Student: The target is a bacterial mycothiol maleylpyruvate isomerase N-terminal domain-containing protein. Its site mixes aromatic and aliphatic side chains with charged groups and exposed loop backbone. How can a binder cover the greasy parts without stranding the polar ones?

The target sequence is: MAVDYRGLVDDLEGEHRDLEQVLASLGPDDWERDSHAPGWKVRDQCAHLAYIDEVAAIGLRDVEAFKQSMAEQDGLKYLERNRARSHEDLLNWWREASSGLIRDARPVDPKARLPWYGPDMSASSYITARLMETWSHGLDIVDVVPAERPDTDRIRHVCMIGVQTRKFSYINRGLEPNDEPVFLDLTLPSGAHWTNGAPDAPSRITGPASHFCRVAAQRRHLADTALVVEGEAAQSWMDIAQTFAGPPGQGRKPGQFPGENEGDPS

The starting design, a 74-residue minibinder, is: ETEEKLEELESVLDFVFYSFFESILEMEMRYAKQGPDDPDFLKEDIKEFEEHFQKVYPALKESFKEELDKARKQ

Computed backbone of the complex, before any changes:
């Protein structure tokens, strides 16, 4: 079953374009606001995305350059030097890194195995990971600045990552995975339905796809969403969902985003 | 089928390992901005996380093997 790789790269470019509009709208003080990620200002979110896009682009075009870059460079010190730049220089760095990533991604075989900091991974996995990270760190920016980034149906990729990381979420916490079937019937921003799992499953999650993605990425507490969770397996999953391999996170507190639990049912 | 399931499971493993590196960078970046004056504290946190991940990753792979074996018996 082939991934629509061209469509995936186009979706990442669209995510970049929407984030660029947010970043370009920010005043100097906005760049210095603390994000909800402890210790990270808006500027740090942007620098992080730029750095990883730059590194990912190297891996897409030149395996040996990637390996040499990692052997010769202290990545943290490189990131520190670059994130200390003016916000105008940071935005330009991110623009160059993100557009370079798109350029280098387009000619690549979607099944090509590419270098990373561990096992090689597919080009499709590379691009999907960058889309989720751009969306997630972009949300960390949007949550604290006076700008809006409406979600689009591109978040369907994050929905799938949320599903795919369900088992990991338990194991990461030292828990036995709850593998009982859960049916997802999520409403994408266009109004289209995104479904996953058996429709006759005893557990289910329904509601806005954007809210499911936020819970899975630990950017919202379930209580602050319009999701309807039915069944023990669905509740157990939503309590611990985590799409990233960091330490088990606590996510956001209930009530931190009031009013979002009054979602549109369609 | 079984081969489509294998490809899906491999994709999940790709994502998990991909984000492990980003998590290390995020920890390092946090300490560089607001961490304690003791650099050994950061090294201990990263070592603890690496040891944690060394347990999680094999357990995930083994769990996927069990899931695949169940699917074959269906």
């Amino acid at each position: 079953m082939a991934v629509d790789y061209r469509g995936l790269v186009d979706d990442l470019e669209g995510e970049h374009r929407d984030l660029e509009q947010v970043l370009a709208s920010l005043g100097p003080d906005d760049w210095e606001r603390d994000s909800h990620a402890p210790g990270w200002k808006v500027r740090d979110q942007c620098a992080h995305l730029a750095y990883i896009d730059e590194v990912a682009a190297i891996g897409l075009r030149d395996v040996e350059a990637f390996k040499q870059s990692m052997a010769e460079q202290d990545g943290l010190k490189y990131l520190e030097r670059n994130r200390a730049r003016s916000h105008e220089d940071l935005l330009n760095w991110w623009r160059e890194a993100s557009s370079g990533l798109i350029r280098d991604a387009r000619p690549v075989d979607p099944k090509a195995r590419l270098p990373w900091y561990g096992p090689d991974m597919s080009a499709s996995s590379y691009i999907t990971a960058r889309l989720m990270e751009t969306w997630s760190h972009g949300l960390d920016i949007v949550d604290v600045v006076p700008a809006e980034r409406p979600d689009t149906d591109r978040i369907r990729h994050v929905c799938m990552i949320g599903v795919q990381t369900r088992k990991f979420s338990y194991i990461n916490r030292g828990l036995e995975p709850n593998d009982e079937p859960v049916f997802l019937d999520l409403t994408l921003p266009s109004g289209a339905h995104w479904t996953n799992g058996a429709p006759d499953a005893p557990s289910r999650i329904t509601g806005p796809a954007s809210h499911f993605c936020r819970v899975a990425a630990q950017r919202r507490h379930l209580a602050d969403t319009a999701l309807v969770v039915e069944g023990e397996a669905a509740q157990s999953w939503m309590d611990i969902a985590q799409t990233f391999a960091g330490p088990p996170g606590q996510g956001r507190k209930p009530g931190q985003f009031p009013g979002e639990n009054e979602g549109d049912p369609s | 089928e079984t081969e489509e399931k294998l490809e899906e499971l491999e994709s999940v493993l790709d994502f998990v390992f991909y984000s492990f590196f980003e998590s290390i960078l995020e920890m390092e970046m946090r300490y560089a901005k607001q961490g304690p004056d003791d650099p050994d504290f950061l090294k201990e946190d990263i070592k603890e996380f690496e040891e944690h991940f060394q347990k999680v990753y094999p357990a995930l792979k083994e769990s996927f093997k069990e899931e695949l074996d169940k699917a074959r018996k269906q």

Tutor: We can follow that through mutations in the binder, comparing each step with the current lead. All structures and binding effects here are computed, not measured.

Student: Does Y18F with K33N represent a predicted improvement in binding?

Tutor: Yes, an improvement, and it becomes the current lead. Both sit in the binder's first helix. Tyr18 hydrogen-bonds to the target's Trp116 and Arg130; Phe18 gives up those bonds but keeps the packing and adds Ile52 and Tyr126, suiting a largely hydrophobic pocket. At 33, lysine's salt bridge to the target's Asp44 gives way to hydrogen bonds with Asp44, Arg83 and the Gly39 backbone. Either mutation could supply the gain.

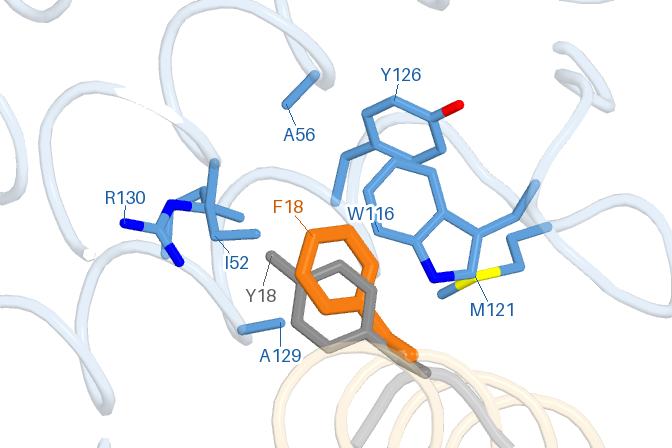
Y18F near the target's Ile52, Trp116, Tyr126 and Arg130, with the old side chain gray, the new one orange and target residues blue. Each close-up shows one of several predicted models, with close polar atoms joined by dashes; only those that persist from model to model count as bonds in the text.

Student: Does predicted binding get worse or better with V16L and E26A?

Tutor: Much better, most likely, so both are carried forward. Leu16 keeps valine's contact with the target's Phe168 and also reaches Ala245. Ala26 still lies against the target's Trp40, losing glutamate's hydrogen bond to His137 but also its closeness to the negative Glu133. Fuller packing and less repulsion are both plausible causes.

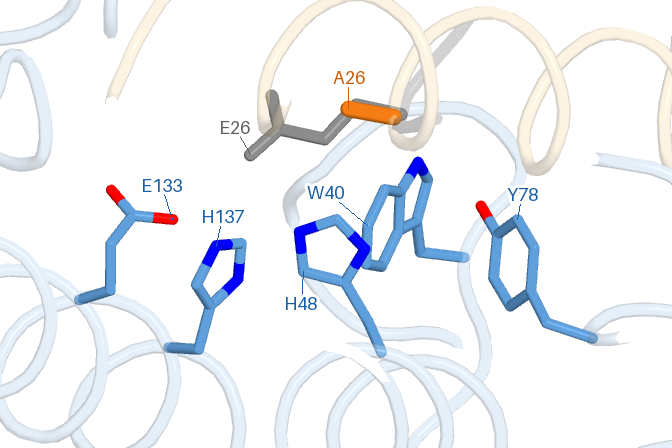
E26A with the target's Trp40, Glu133 and His137.

Student: Does the F18V and E67Q variant retain less predicted affinity than the current lead?

Tutor: Yes, far less. Val18 no longer reaches the target's Tyr126 or Arg130, probably leaving the pocket underfilled. In the binder's second helix, Gln67 forfeits glutamate's salt bridge to the target's Lys167, though it also removes a like charge near Asp179.

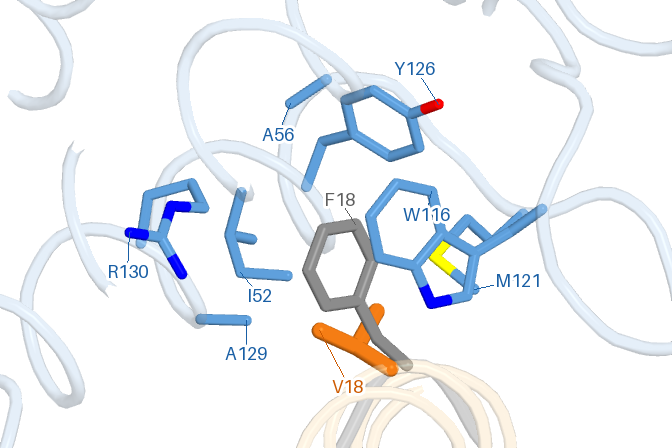
F18V with the target's Trp116, Met121, Tyr126 and Arg130.

Student: Assuming M29I were built, would it beat the current lead?

Tutor: Probably not; it is predicted to fall short. Ile29 touches the target's Trp40, Asp44, Tyr78 and Leu79, as methionine does, and adds His48. However, the backbone hydrogen bond between binder Leu25 and target Tyr78 disappears. A branched side chain may fit here less comfortably than a flexible one.

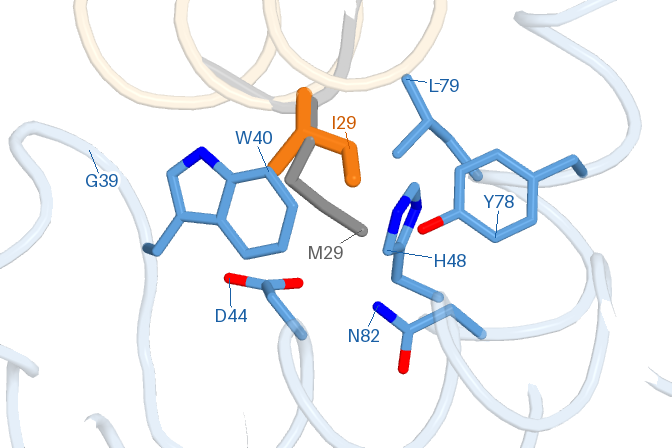
M29I with the target's Trp40, Asp44, His48, Tyr78 and Leu79.

Student: Is F17H with F49V a predicted improvement?

Tutor: No, a regression. His17 rests on the target's Gly118 and Pro119 just as phenylalanine does. The clearer change is in the second helix: Phe49 spans the target's Ala245, Gly246 and Pro247, whereas Val49 reaches only Pro247. Less coverage of that loop may be the cost.

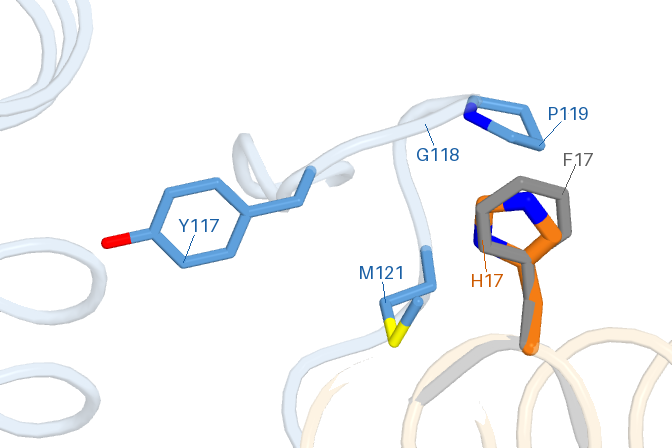
F17H with the target's Gly118 and Pro119.

Student: Do L16M and F49E make predicted binding worse or better?

Tutor: Worse, most likely. Met16 keeps leucine's target partners, Phe168 and Ala245. Glu49 loses the target's Ala245 and puts a charge against a loop with no side chain to balance it. Binder Ser23 also loses its hydrogen bond to that loop. This again suggests a role for the ring at 49, without isolating it.

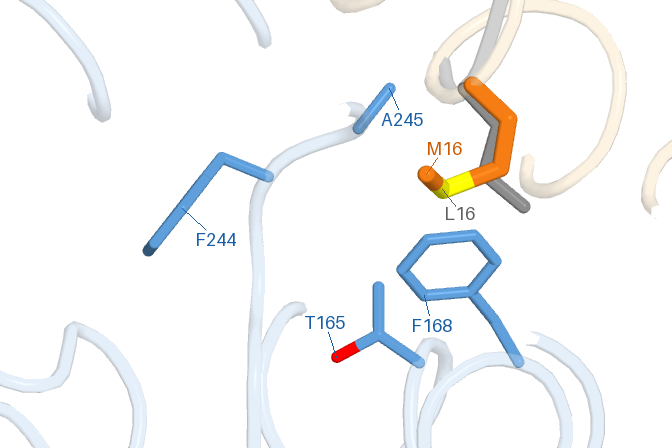
L16M with the target's Phe168 and Ala245.

Student: Does F21Y with S63A retain less predicted affinity?

Tutor: Yes, it retains less. Tyr21 sits against the target's Trp116 and Tyr117 like phenylalanine, with no new hydrogen bond to show for its hydroxyl. Ala63, in the second helix, cannot make serine's hydrogen bond to the target's Lys167. The pair adds an apparently unused hydroxyl and removes an engaged one.

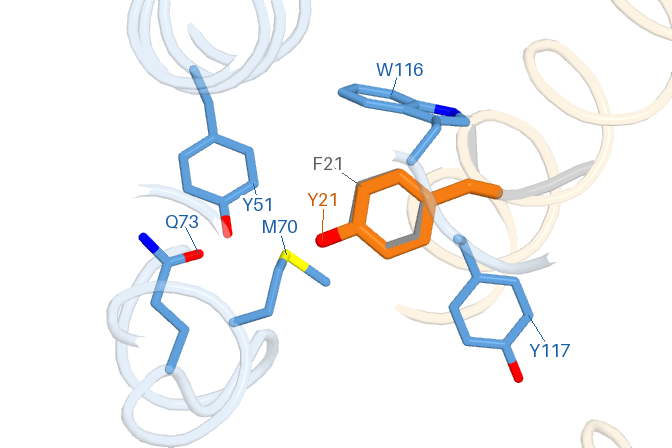
F21Y with the target's Trp116 and Tyr117.

Student: If E4S with E28Y were built, would it beat the current lead?

Tutor: Probably not; the prediction puts it behind. Binder Glu4 has no steady target contact, and serine only grazes the target's Met1. Tyr28 adds the target's Leu79 to glutamate's contact with Gly75, while binder Leu25 loses its bond to Tyr78. These small shifts don't clearly explain the decline.

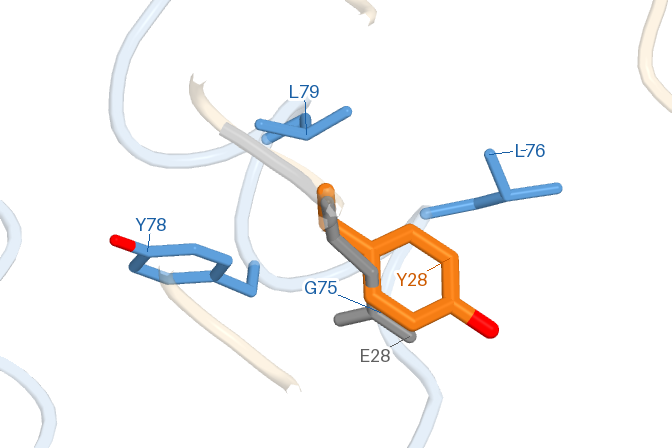
E28Y with the target's Gly75, Tyr78 and Leu79.

Student: Do E4Q and L16S improve predicted binding?

Tutor: No, they bring a large regression. Gln4 hardly meets the target. Ser16 keeps the target's Phe168 but loses Ala245, and neighbouring binder Phe15 shifts from Ala129, Met132 and Thr165 toward Ser125 and Met160. A small polar residue at 16 probably unsettles this hydrophobic cluster.

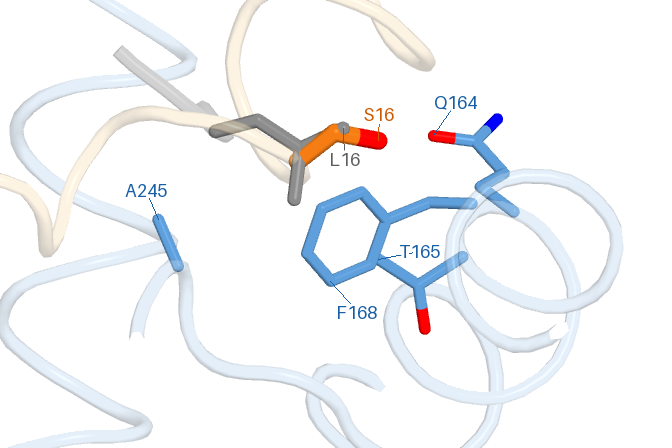
L16S with the target's Thr165, Phe168 and Ala245.

Student: Is binding expected to be worse or better with F20V and S23F?

Tutor: Much worse, most likely. Binder position 20 only brushes the target's Ala245 either way. Phe23 leans on the target's Gly246 and Pro247, but sacrifices serine's hydrogen bond to the Gly246 backbone, and binder Ser19 stops packing against Ala245. The ring may crowd a loop that a small hydrogen-bond donor fits.

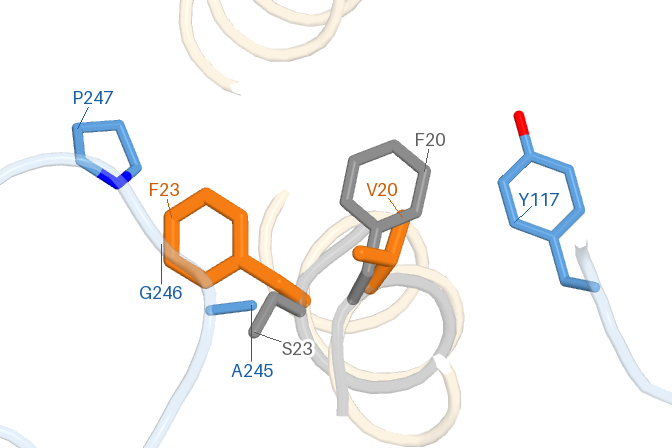
S23F and F20V with the target's Ala245, Gly246 and Pro247.

Student: Does L16F with E28D retain less predicted affinity?

Tutor: Yes, far less. Phe16 has the same target partners as leucine, but binder Leu60 loses its packing against the target's Lys167 and Ile171, so the extra bulk may displace the second helix. The shorter Asp28 also retreats from the target's Gly75 and could share the blame.

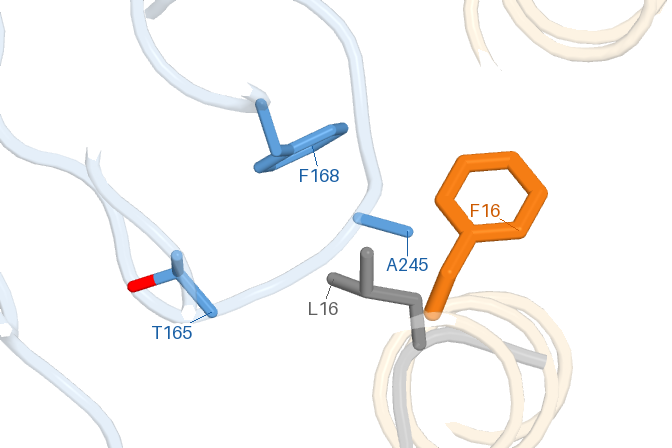
L16F with the target's Thr165, Phe168 and Ala245.

Student: Assuming D14E with F15I were built, would it beat the current lead?

Tutor: Probably not; they are predicted to be about even, and the lead stays. Glu14 keeps the salt bridge to the target's Arg113 and adds hydrogen bonds to Ser122 and Ser125. Ile15 keeps the target's Thr128 and picks up Ser125, but loses phenylalanine's reach to Ala129, Met132, Ile161 and Thr165. A polar gain may offset a packing loss, or neither may matter much.

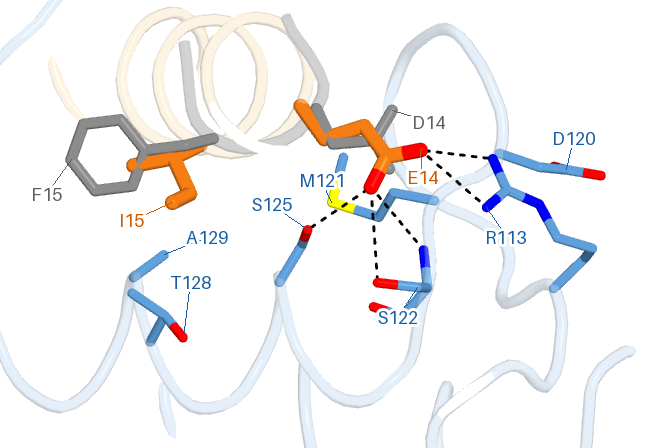
D14E and F15I with the target's Arg113, Ser122, Ser125 and Thr128.

Student: Does F18Y with E22L represent a predicted improvement?

Tutor: No, a large regression. Tyr18 regains its hydrogen bonds to the target's Trp116 and Arg130 but loses Tyr126. Leu22 touches the target's Ile52 and Glu133, as glutamate does, but cannot form the salt bridge to Arg130. Losing that bridge and covering a charged area with a hydrophobic group could be costly, although the tyrosine may contribute.

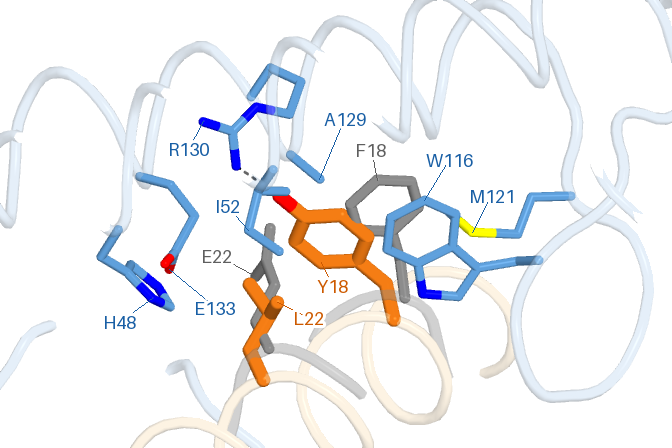
F18Y and E22L with the target's Ile52, Trp116, Arg130 and Glu133.

Student: Do E22K and N33L leave predicted binding worse or better?

Tutor: Far worse, most likely. Lys22 pairs with the target's Glu133 and hydrogen-bonds to His137, but abandons Arg130 and brings a positive charge to its neighbourhood. Leu33 merely rests against the target's Asp44, with none of asparagine's hydrogen bonds. The new salt bridge apparently cannot cover the combined losses.

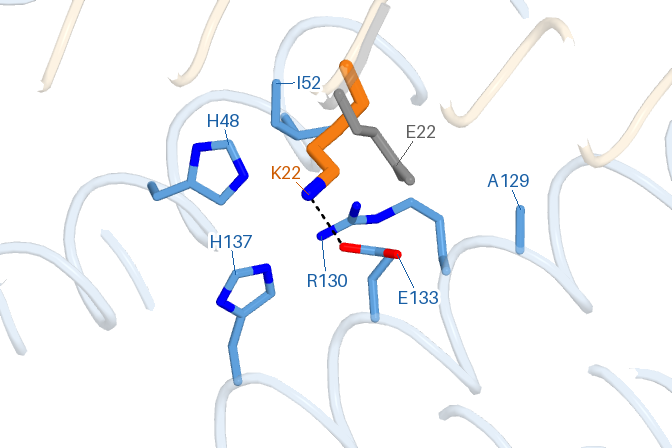
E22K with the target's Arg130, Glu133 and His137.

Student: Does F21L with L25I retain less predicted affinity?

Tutor: Yes, much less. Leu21 still meets the target's Trp116 and Tyr117, but without an aromatic face. Ile25 keeps the target's Tyr51, Ile52 and Tyr78 and adds His48, while losing the backbone hydrogen bond to Tyr78. The partners change too little to explain so large a drop; side-chain shape may matter.

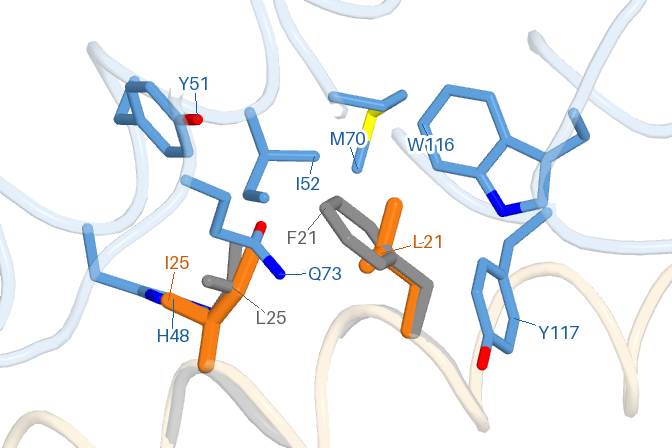
L25I and F21L with the target's His48, Tyr51, Ile52, Trp116 and Tyr117.

Student: Assuming F17R were built, would it beat the current lead?

Tutor: Most likely, yes; it is predicted to bind better and becomes the lead. Phe17 simply lies on the target's Gly118 and Pro119. Arg17 packs against Pro119 and Met121 and hydrogen-bonds to the backbone of Pro119 and Asp120. This mutation comes alone, so it earns the credit, probably because arginine reaches backbone oxygens that phenylalanine cannot bond to and histidine does not engage.

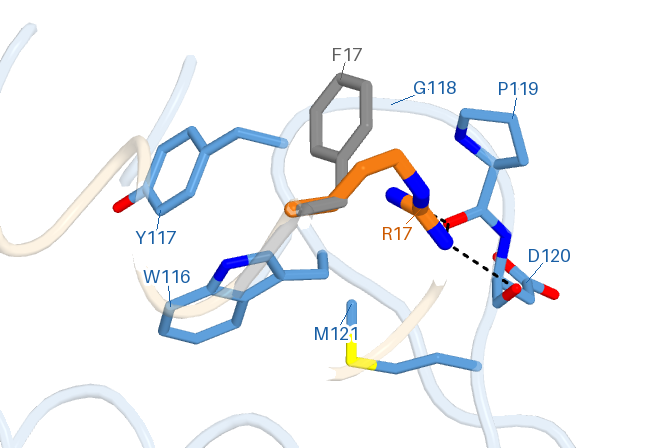
F17R with the target's Gly118, Pro119, Asp120 and Met121.

Student: Which design is best overall?

Tutor: The one carrying V16L, F17R, Y18F, E26A and K33N. It is predicted to bind far better than the start, with a confidently modelled interface.

Its sequence is: ETEEKLEELESVLDFLRFSFFESILAMEMRYANQGPDDPDFLKEDIKEFEEHFQKVYPALKESFKEELDKARKQ

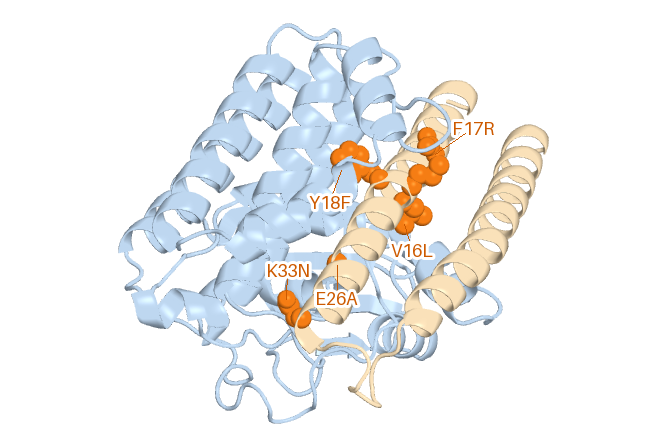
The whole final complex, with the target pale blue, the binder pale orange and side chains that differ from the start as orange spheres.

Student: So what does this target want from a binder?

Tutor: The predictions favor a well-fitted hydrophobic face along the first helix, though paired mutations leave most individual preferences tentative. Binder Phe18 fills the pocket by the target's Trp116 and Tyr126, Leu16 lies between Phe168 and Ala245, and Phe21, Leu25 and Met29 extend the face. From the second helix, Phe49 covers the target's loop around Gly246.

They also favor polar groups with definite partners: binder Arg17 for the target's Pro119 and Asp120 backbone, an acid at 14 for Arg113, Glu22 for Arg130, Ser23 for the Ala245 loop, Asn33 for Gly39 and Asp44, and Ser63 and Glu67 for Lys167. Binder position 26, near the target's Glu133, does well small and neutral.

The predictions argue against shrinking the binder's rings at 18 and 49, a polar or bulkier residue at 16, isoleucine at 25 or 29, a large side chain at 23, and giving up the acid at 22.